An antibody Fv against a YgiT-type zinc finger protein

A histidine sat at the heart of this site, on a strand running into a tight, glycine-rich turn, with a helix and a second strand nearby. It belonged to our target, a bacterial YgiT-type zinc finger domain-containing protein. Every structure and binding effect you will meet here was computed, and none was measured.

The target: MQCPNGCLFPMEERKEEKVFHRNGGEPVIVSGLIIYVCSNCGQESMPLSSARIVENILTERLKPSGKFTAELYEVSSGCKF

The starting Fv: VH: EVQLVQSGAEVKKPGASVKVSCKASGYFSNFQNFYWVRQAPGQGLEWIGEINGFLGTTNFNEKFKSRATLTVDTSTSTAYLELSSLRSEDTAVYYCARKGGYHYWGQGTLVTVSS VL: DIQMTQSPSSLSASVGDRVTITCKASQNVLRFLAWFQQKPGKAPKGLIRSASTLLSGVPSRFSGSGSGTDFTLTISSLQPEDFATYYCQQYLALPFTFGQGTKVEIK

The two are predicted to dock like this:
């Protein structure tokens, strides 16, 4: 993955827990999401595979691993309810 | 180098509208929000809202929802905040920033609302 | 709205001191908390996201910890350039809210 700002530095892969907000403010927590971060400028980039996962989550094409129930539950691949 | 350059200071009368621009240098990232924060003189930071150009989502602090409009022009990599029905308490520096691991903010735009 | 309360409101410290700033949320925000630095007349600058993730280019003397409602920003060895106001922000629930700020002064 090349830095979208044109830096000639490697992008570092990270697995992250991110919160996204649907219209109206509903929080959706995505755990284990792969992103890349430029070691020079700090720019984050989301690979296409992660982007498709997020899009499918926010359009409700994927079922959640858990639910937020007054407090939030950890949403991970190893945690089923 | 990533920079956010905002439009210049504005002086407005109560009841008017203001539109602040925020141009990102380089290119516009599809998965990163622009968000808007303001700071009244001598005060702390207040979140106004956010816009994601890829997902098409906008979210607002309810305080501003009826008066604020957020847009992005992807062809120019420019985000806009428009705030209508201005009052004197809207006098503040308005900042744009990007979410998602960036620690860069625009230089701020002073909007002064006075009769 | 989730209230974010910082302590202390201000402090004075010497170069080389360890400085600790706390941020308490009125509700559980999990780990969705950020820290920002603002110098007089300047825009804020991001330091930490996700409670403990240091942003690129931020000196390693800055660290963050905590989850839920109690969070801490630590500067392990204060430097002259660290004179600033520090803010926490929760970004779990709308509206995203900032703490009132902590002013750090160098003796």
């Amino acid at each position: 993955m090349q830095c979208p700002n044109g830096c000639l530095f490697p992008m570092e892969e990270r697995k992250e827990e991110k919160v996204f907000h649907r219209n109206g403010g509903e929080p959706v927590i995505v755990s284990g999401l792969i992103i890349y971060v430029c070691s020079n400028c700090g720019q984050e980039s989301m690979p296409l595979s992660s982007a498709r996962i997020v899009e499918n989550i926010l359009t409700e094409r994927l079922k959640p691993s858990g639910k937020f129930t007054a407090e939030l539950y950890e949403v991970s691949s190893g945690c089923k309810f | 180098e990533v920079q956010l350059v905002q439009s210049g200071a504005e002086v407005k009368k109560p009841g008017a509208s203001v539109k602040v621009s925020c141009k990102a240098s380089g290119y516009f990232s599809n998965f990163q929000n622009f968000y808007w924060v303001r700071q009244a003189p001598g005060q702390g930071l207040e979140w106004i809202g956010e816009i994601n150009g890829f997902l098409g989502t906008t979210n607002f602090n309810e305080k501003f929802k009826s008066r604020a409009t957020l847009t992005v022009d992807t062809s120019t990599s420019t985000a806009y905040l428009e705030l209508s029905s201005l009052r004197s308490e809207d006098t503040a520096v308005y900042y744009c920033a990007r979410k998602g691991g960036y620690h860069y903010w625009g230089q701020g735009t002073l909007v002064t609302v006075s009769s | 709205d989730i209230q974010m309360t910082q302590s202390p409101s201000s402090l004075s410290a010497s170069v080389g001191d360890r400085v600790t700033i706390t941020c308490k949320a009125s509700q559980n925000v999990l780990r969705f908390l950020a820290w920002f630095q603002q110098k007089p007349g300047k825009a804020p600058k991001g330091l930490i996201r996700s409670a403990s993730t240091l942003l690129s280019g931020v000196p390693s003397r800055f660290s963050g910890s905590g989850s839920g409602t109690d969070f801490t920003l630590t500067i392990s060895s204060l430097q002259p350039e660290d004179f600033a106001t520090y803010y926490c922000q929760q970004y779990l629930a709308l509206p995203f809210t900032f703490g009132q700020g902590t002013k750090v002064e160098i003796k």

Numbering runs sequentially along each chain. Binder residues carry VH or VL, and bare residues are the target's. At the outset, VL L94 and VL F96 lay against that histidine, H21, while VH N59 hydrogen-bonded to the backbone of the turn. Each candidate was built on the incumbent, the best design so far, and compared with it.

1. What VH Y27D and VL L30S did, basically, was reduce predicted binding. The aspartate still met P4, and the serine brushed F68 where leucine had brushed I29. Farther off, VH T58 and VH N59 lost hydrogen bonds to N23 and R22. That loosening at the turn may have mattered more than either local change. The starting design stayed.

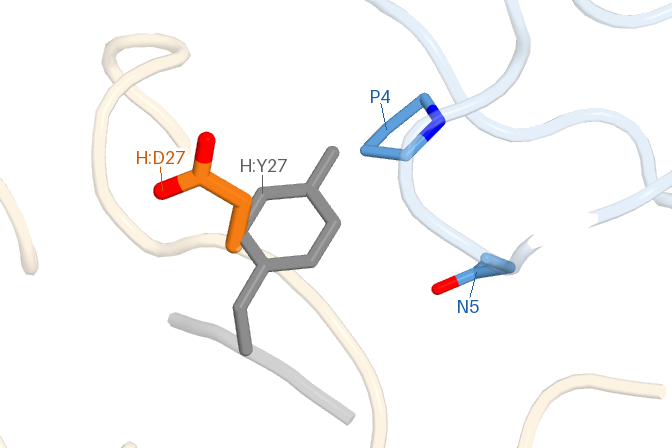
VH Y27D near P4 and N5, with the old side chain gray, the new one orange and target residues blue. Only one of the repeated predictions is pictured each time, with dashes for its possible hydrogen bonds; only those that persist from model to model count as bonds in the text.

2. For VH F54Y with VL A93Y, predicted binding to the target was higher. Neither old residue had a steady contact. VH Y54 now lay against E55 on the helix and hydrogen-bonded to it, as an added hydroxyl allows, while VL Y93 reached P27, a natural partner for an aromatic ring. Either could have helped, and both entered the incumbent.

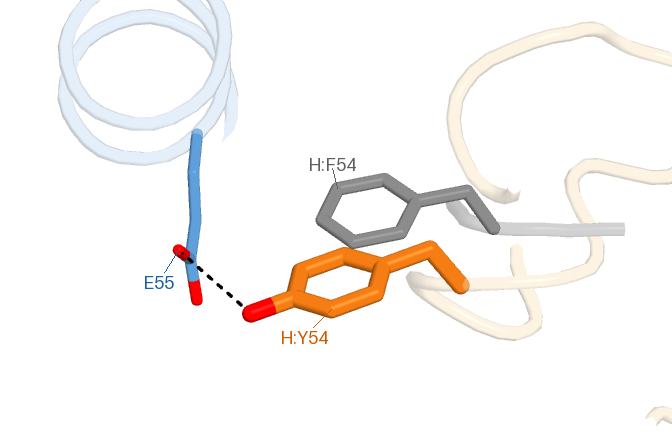
VH F54Y beside E55.

3. Due to VH F31W, VH N59Y, VL F32Y and VL L92R, the modelled interaction was badly undermined. The old residues had engaged the helix, the turn and the strand around V19. With all four enlarged, no reliable binding arrangement emerged, so crowding was only a guess. The incumbent stood.

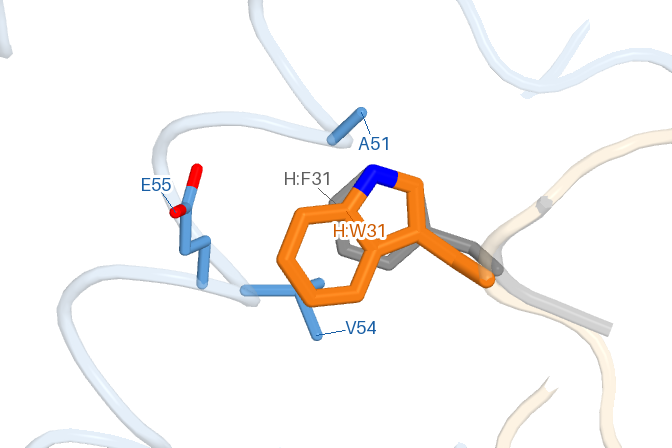
VH F31W, laid onto the earlier pose, with A51, V54 and E55.

4. Against the incumbent, the variant with VH Y27F, Y54N, L55I and T57H tied on predicted affinity. Each replacement kept its predecessor's partners, asparagine even preserving the hydrogen bond to E55, and isoleucine added T59. The binder shifted, gaining a hydrogen bond to the M46 backbone and losing one to N23. It looked like an even trade, and nothing was kept.

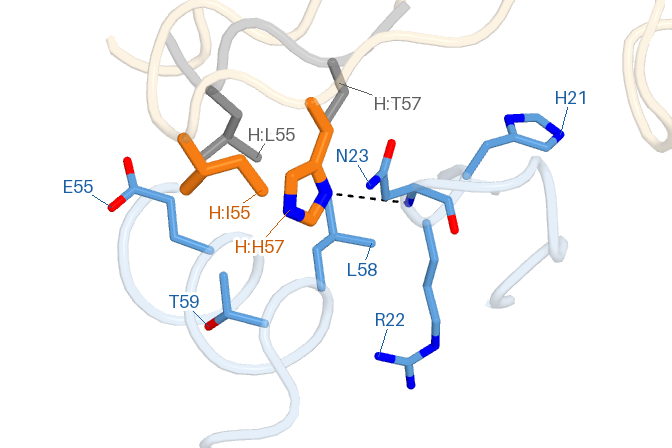
VH L55I and T57H among H21, R22, N23, E55, L58 and T59.

5. Following VL S56F and Y93H, computed binding was essentially unaltered. Phenylalanine spread from G42 onto N40 and C41, but histidine only grazed P27, and VL F32 left K18. Gains and losses may have cancelled, and the incumbent remained.

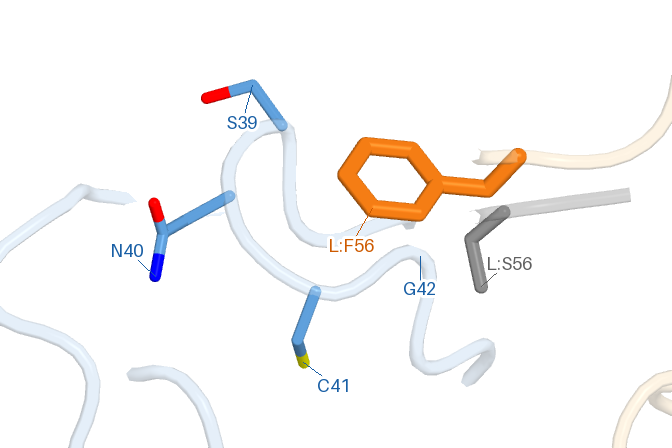
VL S56F alongside S39, N40, C41 and G42.

6. Modeling suggested that, upon VH Q32Y and Y102R, the binder gained affinity. Neither position had been holding the target steadily in the incumbent. Now VH Y32 hydrogen-bonded to E44 and touched M46, while VH R102 stretched along C41, G42 and Q43, bonding to the C41 backbone. Notice also the backbone of VH G100, which formed hydrogen bonds with Q43 and E44. The pair seemed to secure this second strand, and both were carried forward.

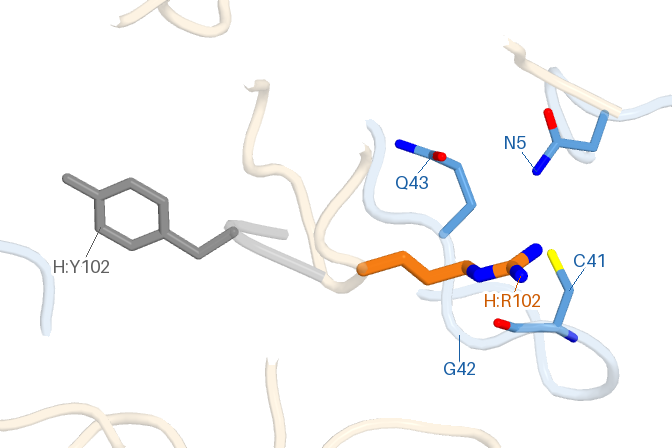
VH Y102R with N5, C41, G42 and Q43, the old binder laid onto the new pose.

7. What VH N52R and VL L33V did was lower the expected affinity. Arginine reached L58 from a previously idle position, while VL position 33 stayed clear of the target. Meanwhile VH Y32, Y54 and L55 lost contact with M46, A51 and E55, respectively, suggesting a disturbed fit along the helix. Both were dropped.

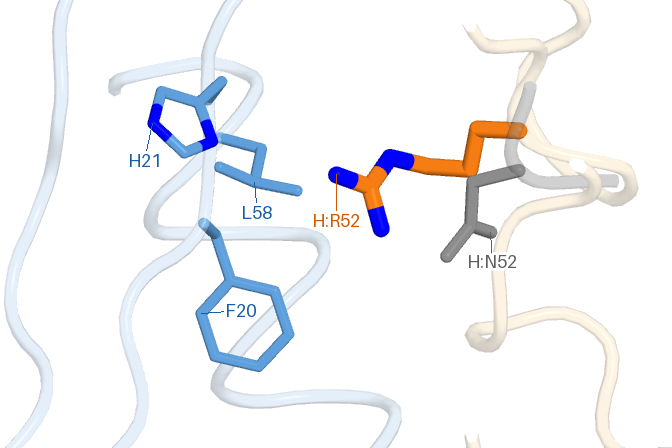
VH N52R near F20, H21 and L58.

8. For VL R49Y with Y93S, predicted binding was lower. The framework arginine had formed a salt bridge with E16, despite the like charge of K18 nearby, and neutral tyrosine merely skimmed that glutamate. Serine no longer reached P27. Either loss could explain the result, and the incumbent held.

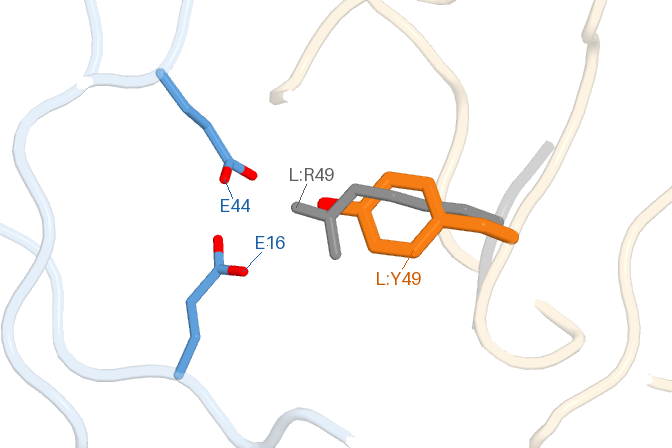
VL R49Y with E16 and E44.

9. Due to VH F31E, L55F, T58I and G100A, the predicted interaction was reinforced. VH F55 added A51 to leucine's contacts with V54, E55 and L58, a largely nonpolar helix face well suited to a ring. VH E31 gave up A51 but kept M46, and VH I58 and A100 retained their backbone hydrogen bonds. Although VH Y54 let go of E55 and VH R102 lost its bond to C41, VL S56 and L92 picked up C41 and I29. Fuller helix coverage was a plausible cause, but all four came together, and all joined the incumbent.

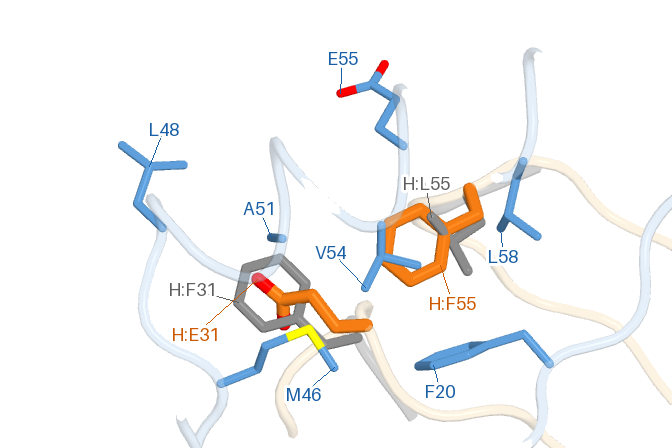
VH L55F and F31E with F20, M46, L48, A51, V54, E55 and L58.

10. Set beside the incumbent, the VH E31Y, T57Y, N59T and R102L variant lost on predicted affinity. VH Y31 added L48 and A51, but VH Y57 abandoned R22 and N23 for L58. Threonine made none of asparagine's hydrogen bonds to the turn, leucine kept only C41, and VL R31 lost its salt bridge to E17. Extra nonpolar contact apparently could not cover those losses, so we leave this one behind.

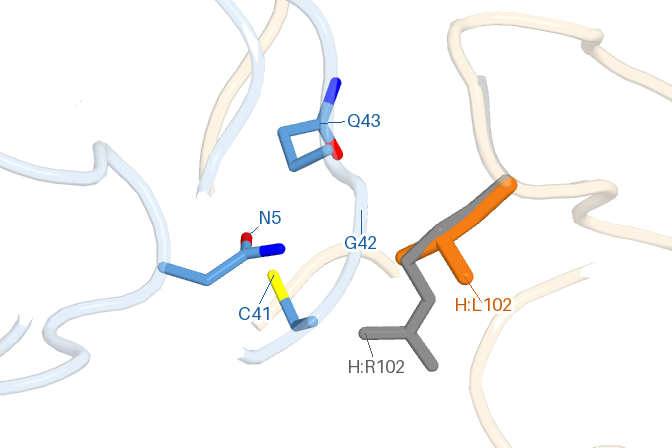
VH R102L near N5, C41, G42 and Q43.

11. Following VH N59Q and VL F32E, modelled binding was sharply reduced, and the complex could not be placed with confidence. Asparagine had bonded to the backbone of H21, R22, G24 and G25, where glutamine may have been too long. Glutamate put a negative charge where a ring had covered V19, I29 and the acidic E17. Both were suspects, and neither was kept.

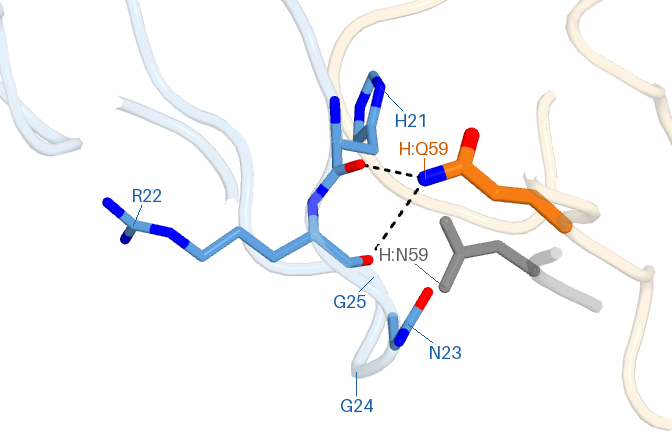
VH N59Q at the stretch from H21 to G25.

12. Modeling suggested that, upon VH N52R and VL L94V, the binder retained its affinity. Valine preserved leucine's contacts with H21 and G25, and this time arginine found F20, while VH N59 lost its bond to H21. So that arginine was not always a liability. The incumbent carried on.

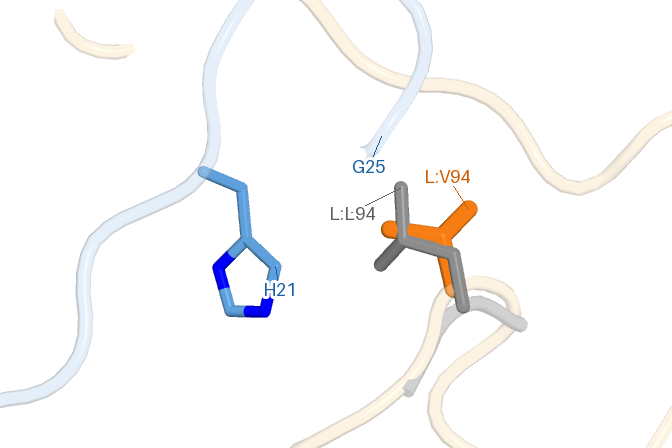
VL L94V beside H21 and G25.

13. What VH Y27W, Y54A and F55D did, together with VL L94F, was cut predicted binding severely. VH W27 and VL F94 kept the old partners, but VH A54 and D55 lost the helix altogether. The binder moved, shedding hydrogen bonds to H21, N23 and G24. Replacing two rings with a methyl and a carboxylate probably removed an anchor. All four were discarded.

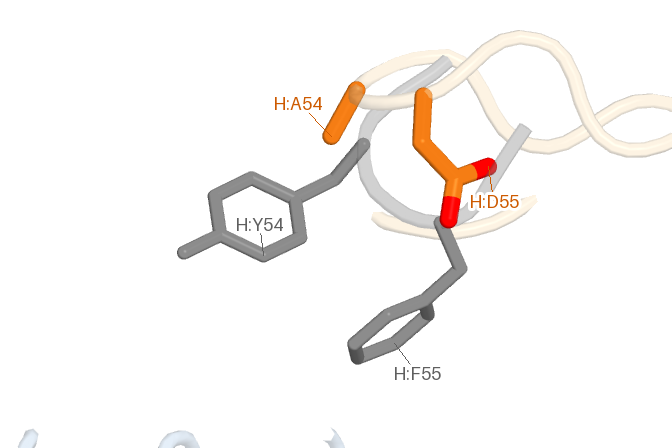
VH F55D and Y54A, the old binder laid onto the new pose, with no target residue close enough to draw.

14. For VH Y32R with G101S, computed binding was far lower. You might expect arginine to pair with E44, yet it made no steady contact where tyrosine had held E44 and M46. Serine pressed against G42, which glycine had only brushed, while VH A100 lost its bond to Q43 and VH R102 left C41 and G42. The loop seemed to have been nudged out of place, and the incumbent stayed.

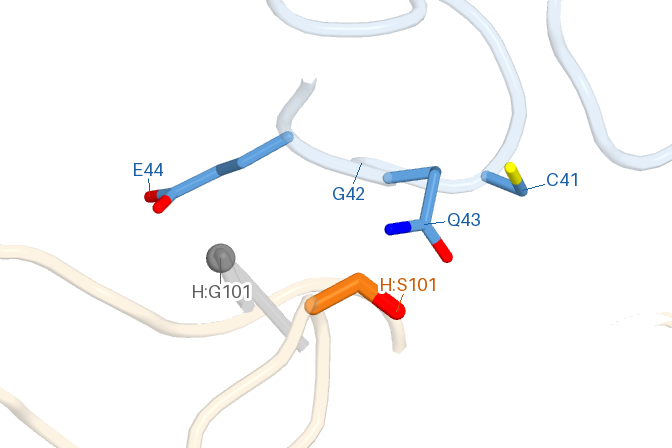
VH G101S next to C41, G42, Q43 and E44.

15. Due to VH F55W and A100Y, the predicted interaction was gravely weakened, leaving no trustworthy model of the complex. Phenylalanine had fitted the helix, and alanine had sat backbone to backbone with E44. Either place may have lacked room for more bulk, and neither substitution survived.

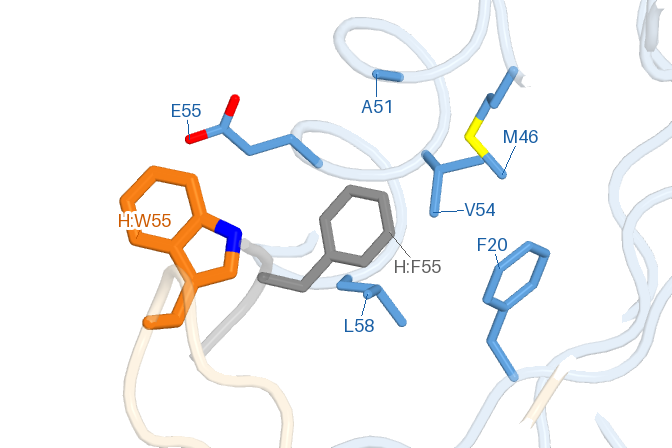
VH F55W, laid onto the earlier pose, with F20, M46, A51, V54, E55 and L58.

16. Against the incumbent, the VH Y54H and I58N variant came out level on expected affinity. Histidine only grazed A51 and E55, where tyrosine had rested on A51. The bond from VH position 58 to N23 persisted, as befits one made by the backbone. The incumbent was retained.

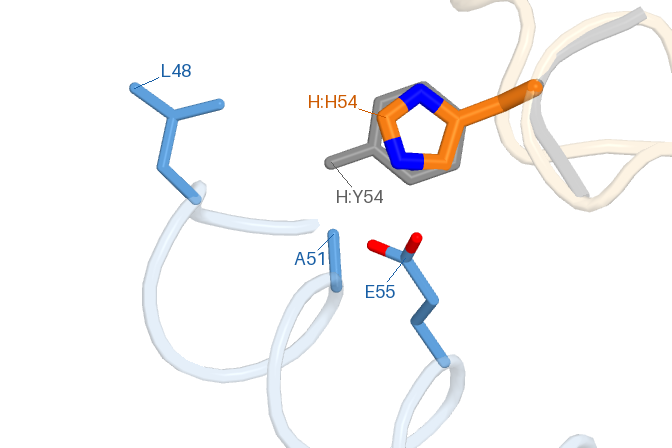
VH Y54H near L48, A51 and E55.

17. Following VH N59L and G101D, predicted binding was reduced. Leucine touched H21, but its side chain could not hydrogen-bond to the turn. Aspartate brought a like charge up to E44, and VH A100 lost its bonds to Q43 and E44. Both polar footholds appeared to suffer, and the incumbent stood.

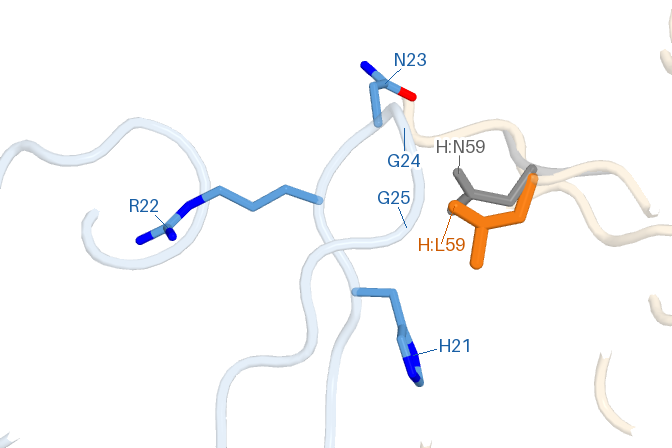
VH N59L facing H21, R22, N23, G24 and G25.

The best design overall was therefore candidate 9, carrying VH F31E, Q32Y, F54Y, L55F, T58I, G100A and Y102R, plus VL A93Y. Its interface was modelled with confidence, and it was predicted to bind far better than the start.

Its sequence: VH: EVQLVQSGAEVKKPGASVKVSCKASGYFSNEYNFYWVRQAPGQGLEWIGEINGYFGTINFNEKFKSRATLTVDTSTSTAYLELSSLRSEDTAVYYCARKAGRHYWGQGTLVTVSS VL: DIQMTQSPSSLSASVGDRVTITCKASQNVLRFLAWFQQKPGKAPKGLIRSASTLLSGVPSRFSGSGSGTDFTLTISSLQPEDFATYYCQQYLYLPFTFGQGTKVEIK

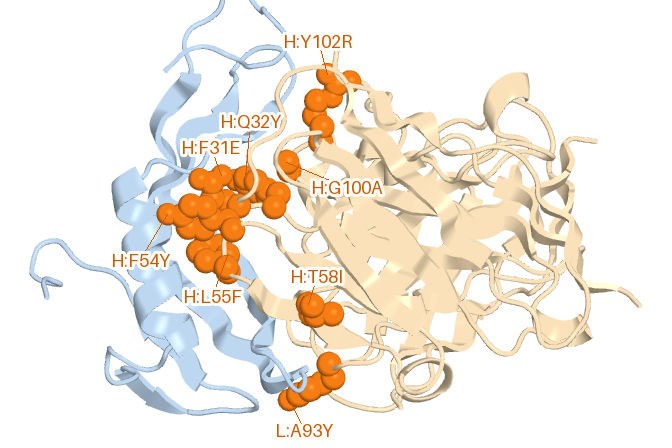
The whole final complex, with the target pale blue, the binder pale orange and side chains that differ from the start as orange spheres.

So what did this target want? Remembering that substitutions always came in groups, the predictions favored asparagine at VH 59 for the backbone of the turn, and phenylalanine at VH 55 for the helix. Along the strand bearing E44, they favored tyrosine at VH 32, small residues at VH 100 and 101, and arginine at VH 102. On the other side, they favored phenylalanine at VL 32 over V19 and I29, arginine at VL 49 opposite E16, a ring at VL 93 by P27, and an aliphatic side chain at VL 94 against H21. VH 54 and 58 tolerated some variety. The things to avoid, in these models, were replacing VH N59, stripping the helix of its nonpolar partners, adding bulk at VH 100 or 101, and placing acids beside E17 or E44.